The target is a bacterial DUF86 domain-containing protein. Its site here is a patch of helices and adjoining loops, and the binder is a nanobody with three binding loops, CDR1 to CDR3.

Target sequence: MDAMILNIERACQAAIDLAQHLVAENHLGAPQSSAELFILLKKVNILSEETTRAMIAMTGFRNVAIHEYRELEIDILRAIAEKEYQSLISFCREAGVKIVV

Starting nanobody: QVQLVESGGGLVRTGGSLRLSCAASGSNSRISMVKWYRQAPGLQREWIATINRLGGINYASSVEGRFTGSRENEETVYLYLNNLEPEDTAVYYCEVQPRGSTEFYWGQGTQVTVSS

In silico complex, binder last:
Amino acid sequence: MDAMILNIERACQAAIDLAQHLVAENHLGAPQSSAELFILLKKVNILSEETTRAMIAMTGFRNVAIHEYRELEIDILRAIAEKEYQSLISFCREAGVKIVV
Amino acid sequence: QVQLVESGGGLVRTGGSLRLSCAASGSNSRISMVKWYRQAPGLQREWIATINRLGGINYASSVEGRFTGSRENEETVYLYLNNLEPEDTAVYYCEVQPRGSTEFYWGQGTQVTVSS
Repeated sequence: MDAMILNIERACQAAIDLAQHLVAENHLGAPQSSAELFILLKKVNILSEETTRAMIAMTGFRNVAIHEYRELEIDILRAIAEKEYQSLISFCREAGVKIVV
Repeated sequence: QVQLVESGGGLVRTGGSLRLSCAASGSNSRISMVKWYRQAPGLQREWIATINRLGGINYASSVEGRFTGSRENEETVYLYLNNLEPEDTAVYYCEVQPRGSTEFYWGQGTQVTVSS
């Protein structure tokens, strides 16, 4: 349980770091938030609209404290983790790199 | 100044395949990002794919599953067009951002014609 959540958090941070790299490399602007990173990548069609929305939502979910995750039913938590995993896969395909989950 | 040449267009029958290439040459010819567009007669230019320096690819829904992009090297990218339909008839263009540049440059286009 905790290892699955920690791995998703690590993959989420790696995705944010990669998005920062792509924004800087392509001179796309100076984002003020993680959500702006994904919006800038969408504007140049590096990311699809669906992947952009998913990554913005995942950034908001990441801010949930870890003890709040542990209060969820295991089936619900597993469904959340699977959805975030699918979003990360889509991001990796569109960005062109592997992200360790 | 970078120069861009699209090639690989031609006449094919419905269901056929083509490989388009976008080749950069001249000064600053290393590609950071390539966007593929197409323009059918009487229509607006349509974005169809973006390939970044790392080889990541995003496709328009109209071509996803049929078209595949790839980077051959730092100066050349390909777009494989599979299961072509008459609606895919268009001039195909690449728009390239060279590494270190804020500017995008267009190629001259390559004609793809799909007969029924």

Every structure and binding outcome here is a computational prediction, and none comes from an assay. Numbering runs sequentially along each chain, with no antibody scheme, and all mutations are in the binder.

## Positions 35 and 56

The first variant changes K to L at position 35 and G to F at 56. K35 rests on the target's V44, while G56 grazes its stretch from R93 to G96. What does this do to predicted affinity?

It reduces it sharply, and no reliable pose emerges. A phenyl ring may not fit where glycine sat, though either mutation could be responsible.

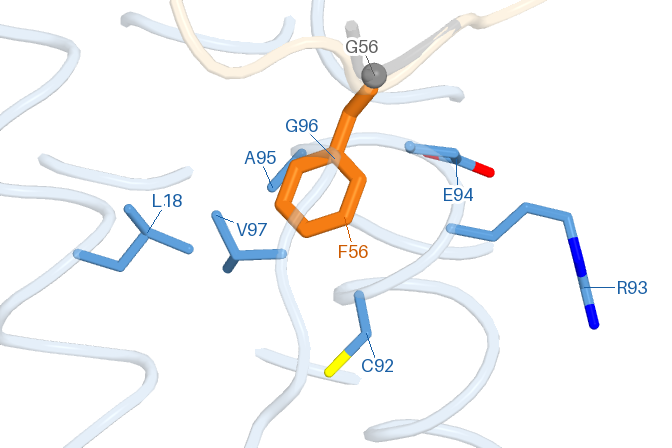
G to F at 56 near the target's R93 to G96, on the earlier pose; old side chains are gray, new ones orange and target residues blue. The close-ups each come from a single predicted structure, whose polar contacts are dashed; the discussion ignores those that don't recur across predictions.

## Positions 56 and 100

Now take G to A at 56 and G to H at 100, which brushes the target's H27. Would you keep this variant or drop it?

Drop it: predicted binding suffers badly, with no convincing placement. Glycine allows backbone shapes that other residues resist, and either loop may need that freedom.

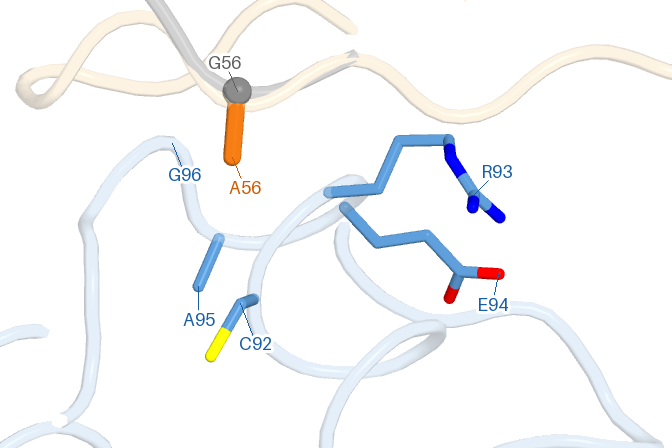
G to A at 56 beside the target's R93 to G96, on the earlier pose.

## Positions 58 and 101

Next come N to W at 58 and S to Y at 101. N58 hydrogen-bonds to the target's backbone at N45 and L47 and lies against I46 and S48; S101 skims its H27. Is predicted binding stronger or weaker?

Much weaker, with no dependable pose. Tryptophan probably cannot reproduce the small amide's backbone bonds, though tyrosine may share the blame.

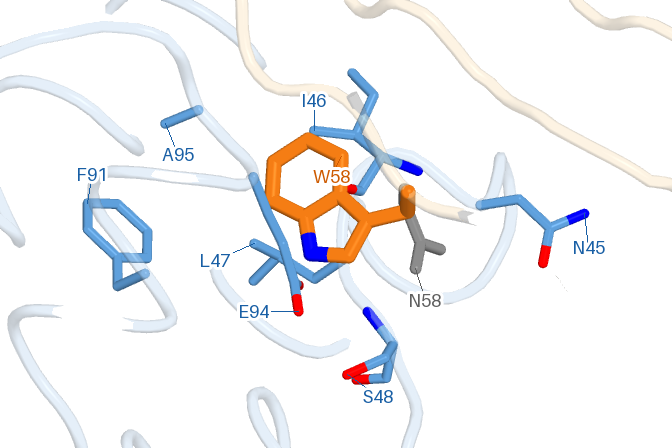
N to W at 58 near the target's N45 to S48, on the earlier pose.

## Positions 35 and 100

With K to G at 35 and G to V at 100, we alter the residues by the target's V44 and H27, respectively. How does this variant compare with the best design so far?

It is predicted to bind far worse and finds no clear position. Removing lysine's chain may uncover V44, or branched valine may strain CDR3.

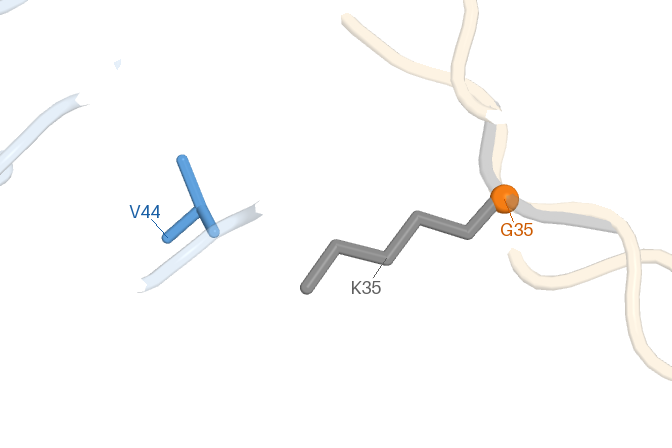
K to G at 35 beside the target's V44, on the earlier pose.

## Positions 50 and 58

Consider T to F at 50 with N to W at 58. Both old residues hydrogen-bond to the target's N45 backbone and touch its I46. What happens to binding in the model?

It likely stays put, but the binder docks differently. F50 meets the target's Y69, L72, I76 and I80, while W58 lies against its F61, I80 and K83 and hydrogen-bonds to E84. The rings seem to suit another, greasier surface. With no gain, the starting design stays.

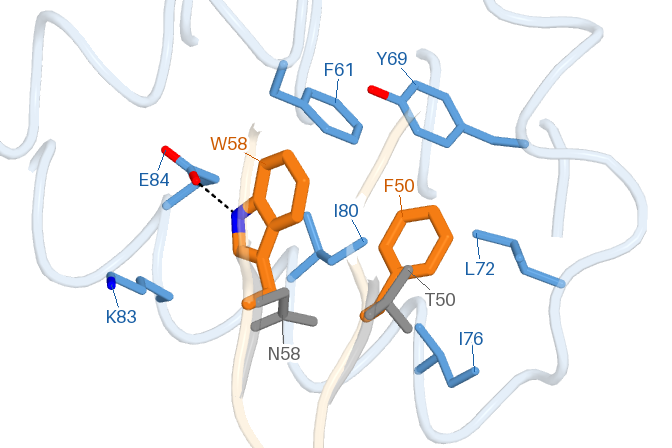
T to F at 50 and N to W at 58 among the target's F61, Y69, I80 and E84, with the old binder laid onto the new pose.

## Positions 54 and 56

Here we have L to Y at 54, which touches the target's L22, and G to P at 56, beside its R93 to G96. What does the pair do to computed affinity?

It lowers it greatly, leaving no trustworthy pose. All three variants replacing G56 have now fared poorly, which suggests that this turn needs glycine's small size or flexibility.

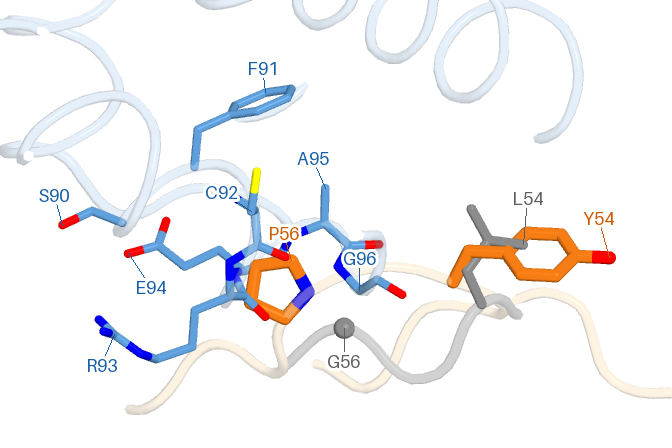
L to Y at 54 and G to P at 56 near the target's R93 to G96, on the earlier pose.

## Positions 58 and 100

Try N to Y at 58, on the target's N45 to S48 loop, with G to F at 100, near its H27. Keep or drop?

Drop it, since modelled binding falls steeply and the placement is uncertain. Lost backbone bonds at 58 are a plausible cause, but so is bulk at 100.

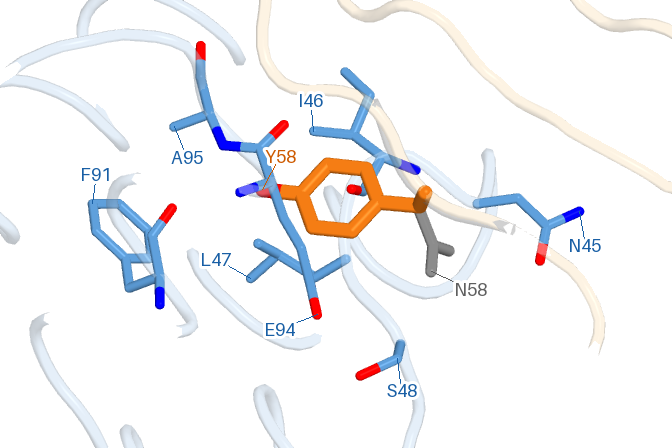
N to Y at 58 by the target's N45 to S48, on the earlier pose.

## Positions 57 and 58

This time N to Y at 58 comes with I to L at 57, which lightly touches the target's R93 and E94. Which word fits the prediction, stronger or weaker?

Weaker, by a wide margin, and no pose is credible. Since leucine is a mild substitution, suspicion leans toward the ring at 58, though neither is tested alone.

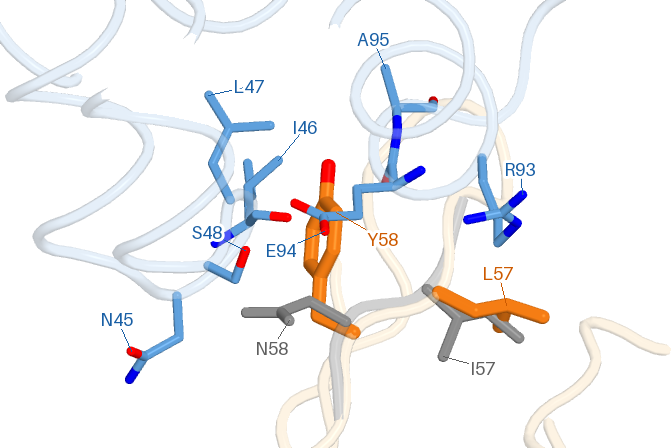
I to L at 57 and N to Y at 58 near the target's N45 to S48, R93 and E94, on the earlier pose.

## Positions 54 and 97

Suppose we make L to S at 54 and Q to Y at 97. L54 leans on the target's L22, and Q97 hydrogen-bonds to both backbone and side chain of its N26. How does predicted binding compare with the best design so far?

It is far worse, without a settled pose. Serine offers little hydrophobic surface, and tyrosine lacks glutamine's amide, so two anchors may go at once.

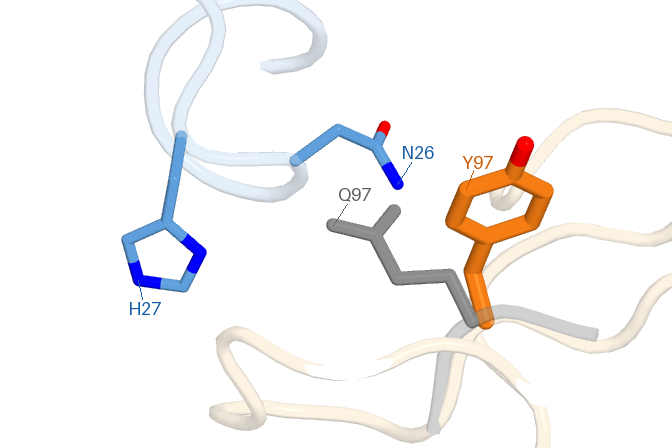
Q to Y at 97 beside the target's N26 and H27, on the earlier pose.

## Positions 32 and 57

Now change S to K at 32 and I to N at 57. S32 hydrogen-bonds to the target's N26, while I57 sits at the edge of its R93 and E94. Where does computed binding go?

It likely goes far down, and the docking is unresolved. Lysine may be too long for serine's bond, or polar asparagine may unsettle CDR2.

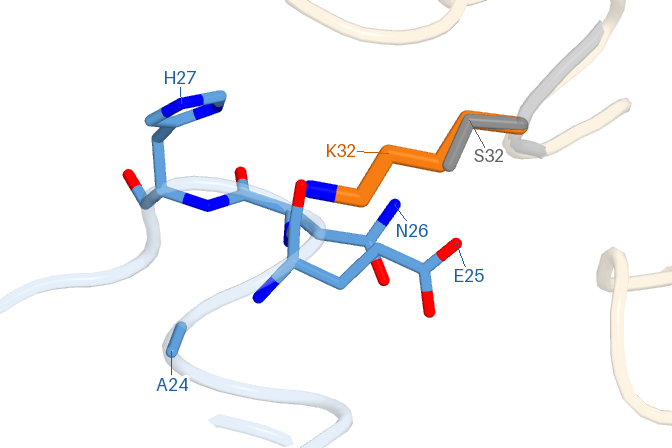
S to K at 32 near the target's E25 and N26, on the earlier pose.

## Positions 52 and 101

We turn to N to D at 52 and S to T at 101. N52 hydrogen-bonds to the target's A95 backbone, and S101 just reaches its H27. What is the predicted effect on affinity?

A large reduction, with no reliable pose. Aspartate cannot donate a side-chain hydrogen bond to a backbone carbonyl, and its charge near the target's E94 may also be costly.

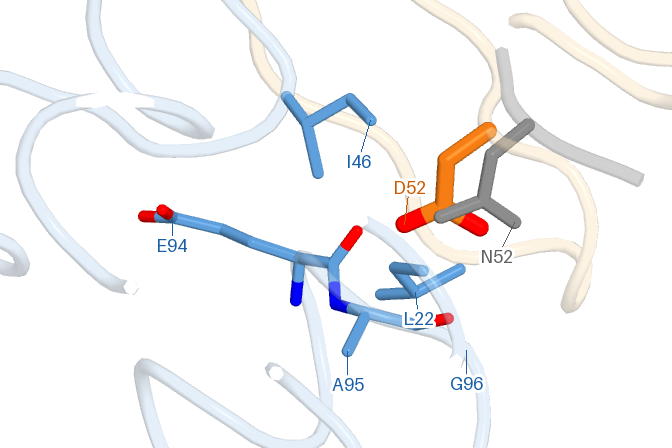
N to D at 52 near the target's E94 and A95, on the earlier pose.

## Positions 52 and 54

Take N to T at 52, the partner of the target's A95, with L to Y at 54, the neighbour of its L22. Would you keep this one?

Keep it: predicted binding improves, making this the best design so far. T52 retains the A95 backbone bond and adds packing against the target's I46 and A95. Y54 spreads across its H21, L22, G96 and V97, hydrogen-bonding to H21 and E25. Elsewhere, the binder's K35 gains a bond to the target's V44 backbone, while M33 loses touch with V44.

Both new side chains combine a hydroxyl with nonpolar surface, which plausibly suits this mixed patch, but we cannot divide the credit. The earlier loss with Y54 now points more toward proline at 56.

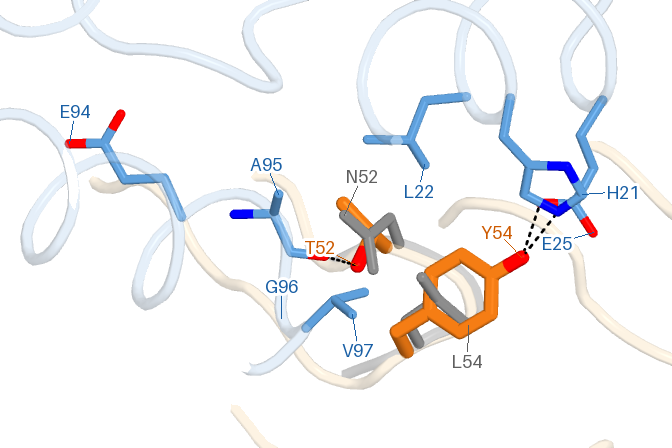
N to T at 52 and L to Y at 54 with the target's H21, L22, E25 and A95.

## Positions 50 and 97

Carrying T52 and Y54 forward, we add T to A at 50 and Q to K at 97. These residues hydrogen-bond to the target's backbone at N45 and N26, respectively. Stronger or weaker in the model?

Far weaker, with no convincing pose. Alanine has no hydroxyl and lysine no amide, so both backbone grips are probably disturbed.

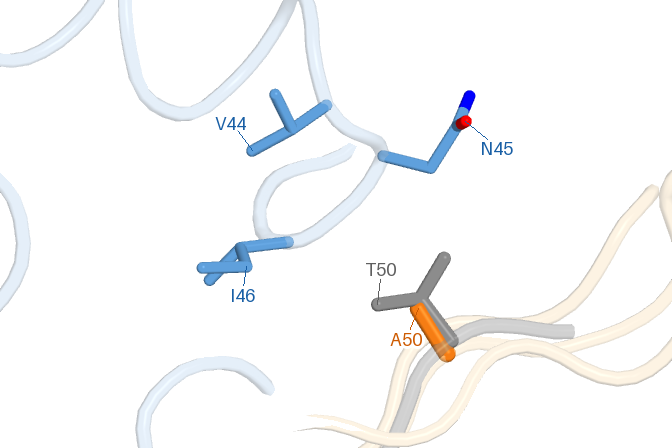
T to A at 50 beside the target's V44, N45 and I46.

## Positions 31 and 57

Next are I to M at 31 and I to V at 57. I31 has no lasting target contact, while I57 now pairs backbone to backbone with the target's R93 and E94. How does this variant compare with the best design so far?

It is predicted to bind better, and both mutations carry forward. M31 still makes no lasting contact, and V57 keeps the same pairing. The binder's M33 regains the target's V44, while Y54 loses its bond to E25. These contacts do not explain the gain.

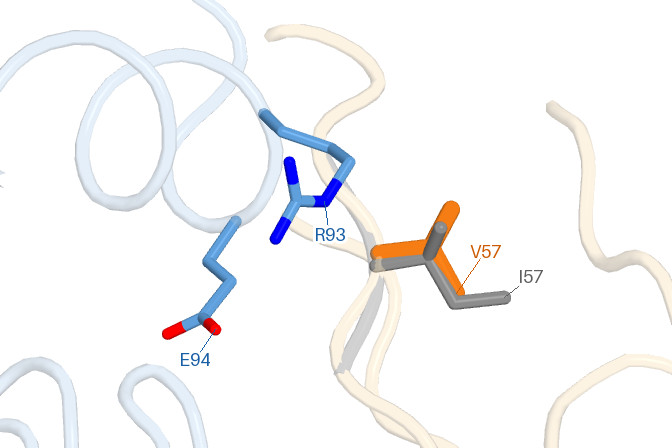
I to V at 57 beside the target's R93 and E94.

## Positions 30 and 33

Consider R to S at 30, which has no regular target partner, and M to L at 33, which covers the target's N26, V44 and I46. What happens to predicted binding?

It likely holds level, so neither mutation is kept. S30 also stays clear of the target, and L33 retains V44 and I46 but loses N26. The binder's Y54 recovers its bond to the target's E25, while S32 loses its own and R53 stops packing there. Leucine seems to supply enough hydrophobic bulk.

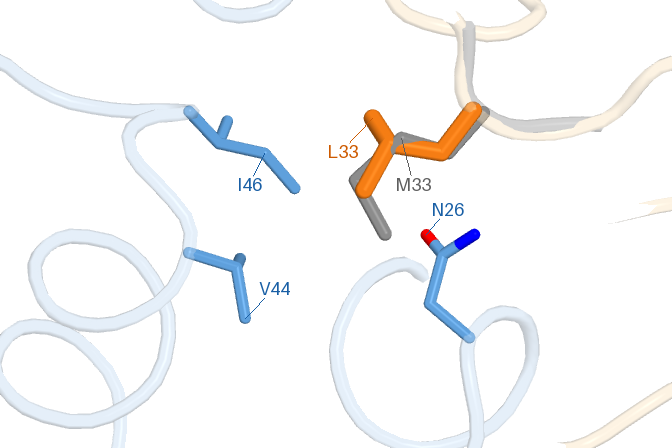
M to L at 33 with the target's N26, V44 and I46.

## Positions 33 and 52

Now try M to A at 33 and T to N at 52. M33 touches the target's N26, V44 and I46; T52 lies against its L22, I46 and A95 and bonds to the A95 backbone. What does this do to expected affinity?

It cuts it heavily, and no pose holds up. Both mutations remove nonpolar surface near the target's I46. Asparagine was workable in the starting design, so alanine may matter more, though it is not isolated.

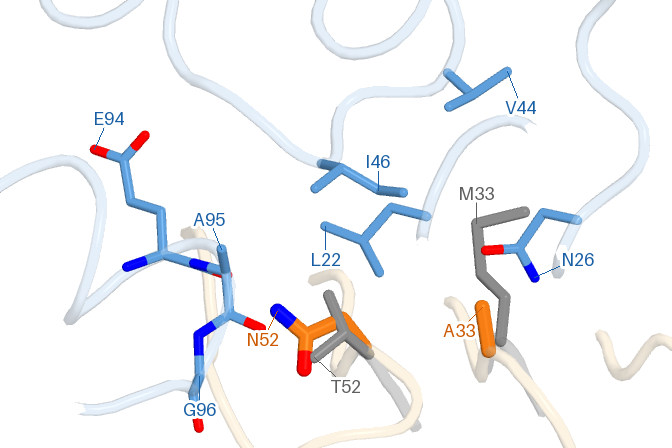
M to A at 33 and T to N at 52 near the target's V44, I46 and A95, on the earlier pose.

## The design and its site

The best design overall carries I to M at 31, N to T at 52, L to Y at 54 and I to V at 57. It is predicted to bind far better than the start, with moderate confidence in its interface.

Final nanobody: QVQLVESGGGLVRTGGSLRLSCAASGSNSRMSMVKWYRQAPGLQREWIATITRYGGVNYASSVEGRFTGSRENEETVYLYLNNLEPEDTAVYYCEVQPRGSTEFYWGQGTQVTVSS

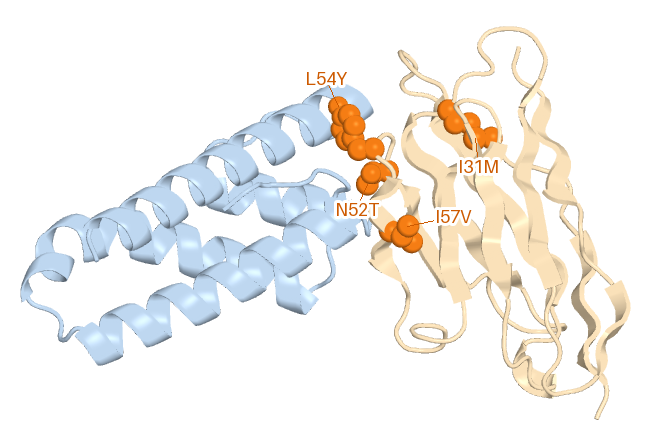
The final complex, with the target pale blue, the binder pale orange and side chains that differ from the start as orange spheres.

What does this target want? Every mutation came paired, so each preference is an inference. The predictions favor compact hydrogen-bonding residues facing its exposed backbone: the binder's T50 and N58 at N45, T52 at A95 and Q97 at N26. They favor methionine or leucine at 33 over the target's V44 and I46, and tyrosine at 54 across its L18, L22, G96 and V97.

Around that core, the binder's V57 pairs with the target's R93 and E94 backbone, S32 bonds to E25 and N26, K35 holds V44, and R53 forms a salt bridge with E25. The predictions favor leaving glycine at 56 and 100, and avoiding negative charge at 52, very small side chains at 33 and 35, and rings at 50, 58 or 97, which accompany a lost or relocated pose.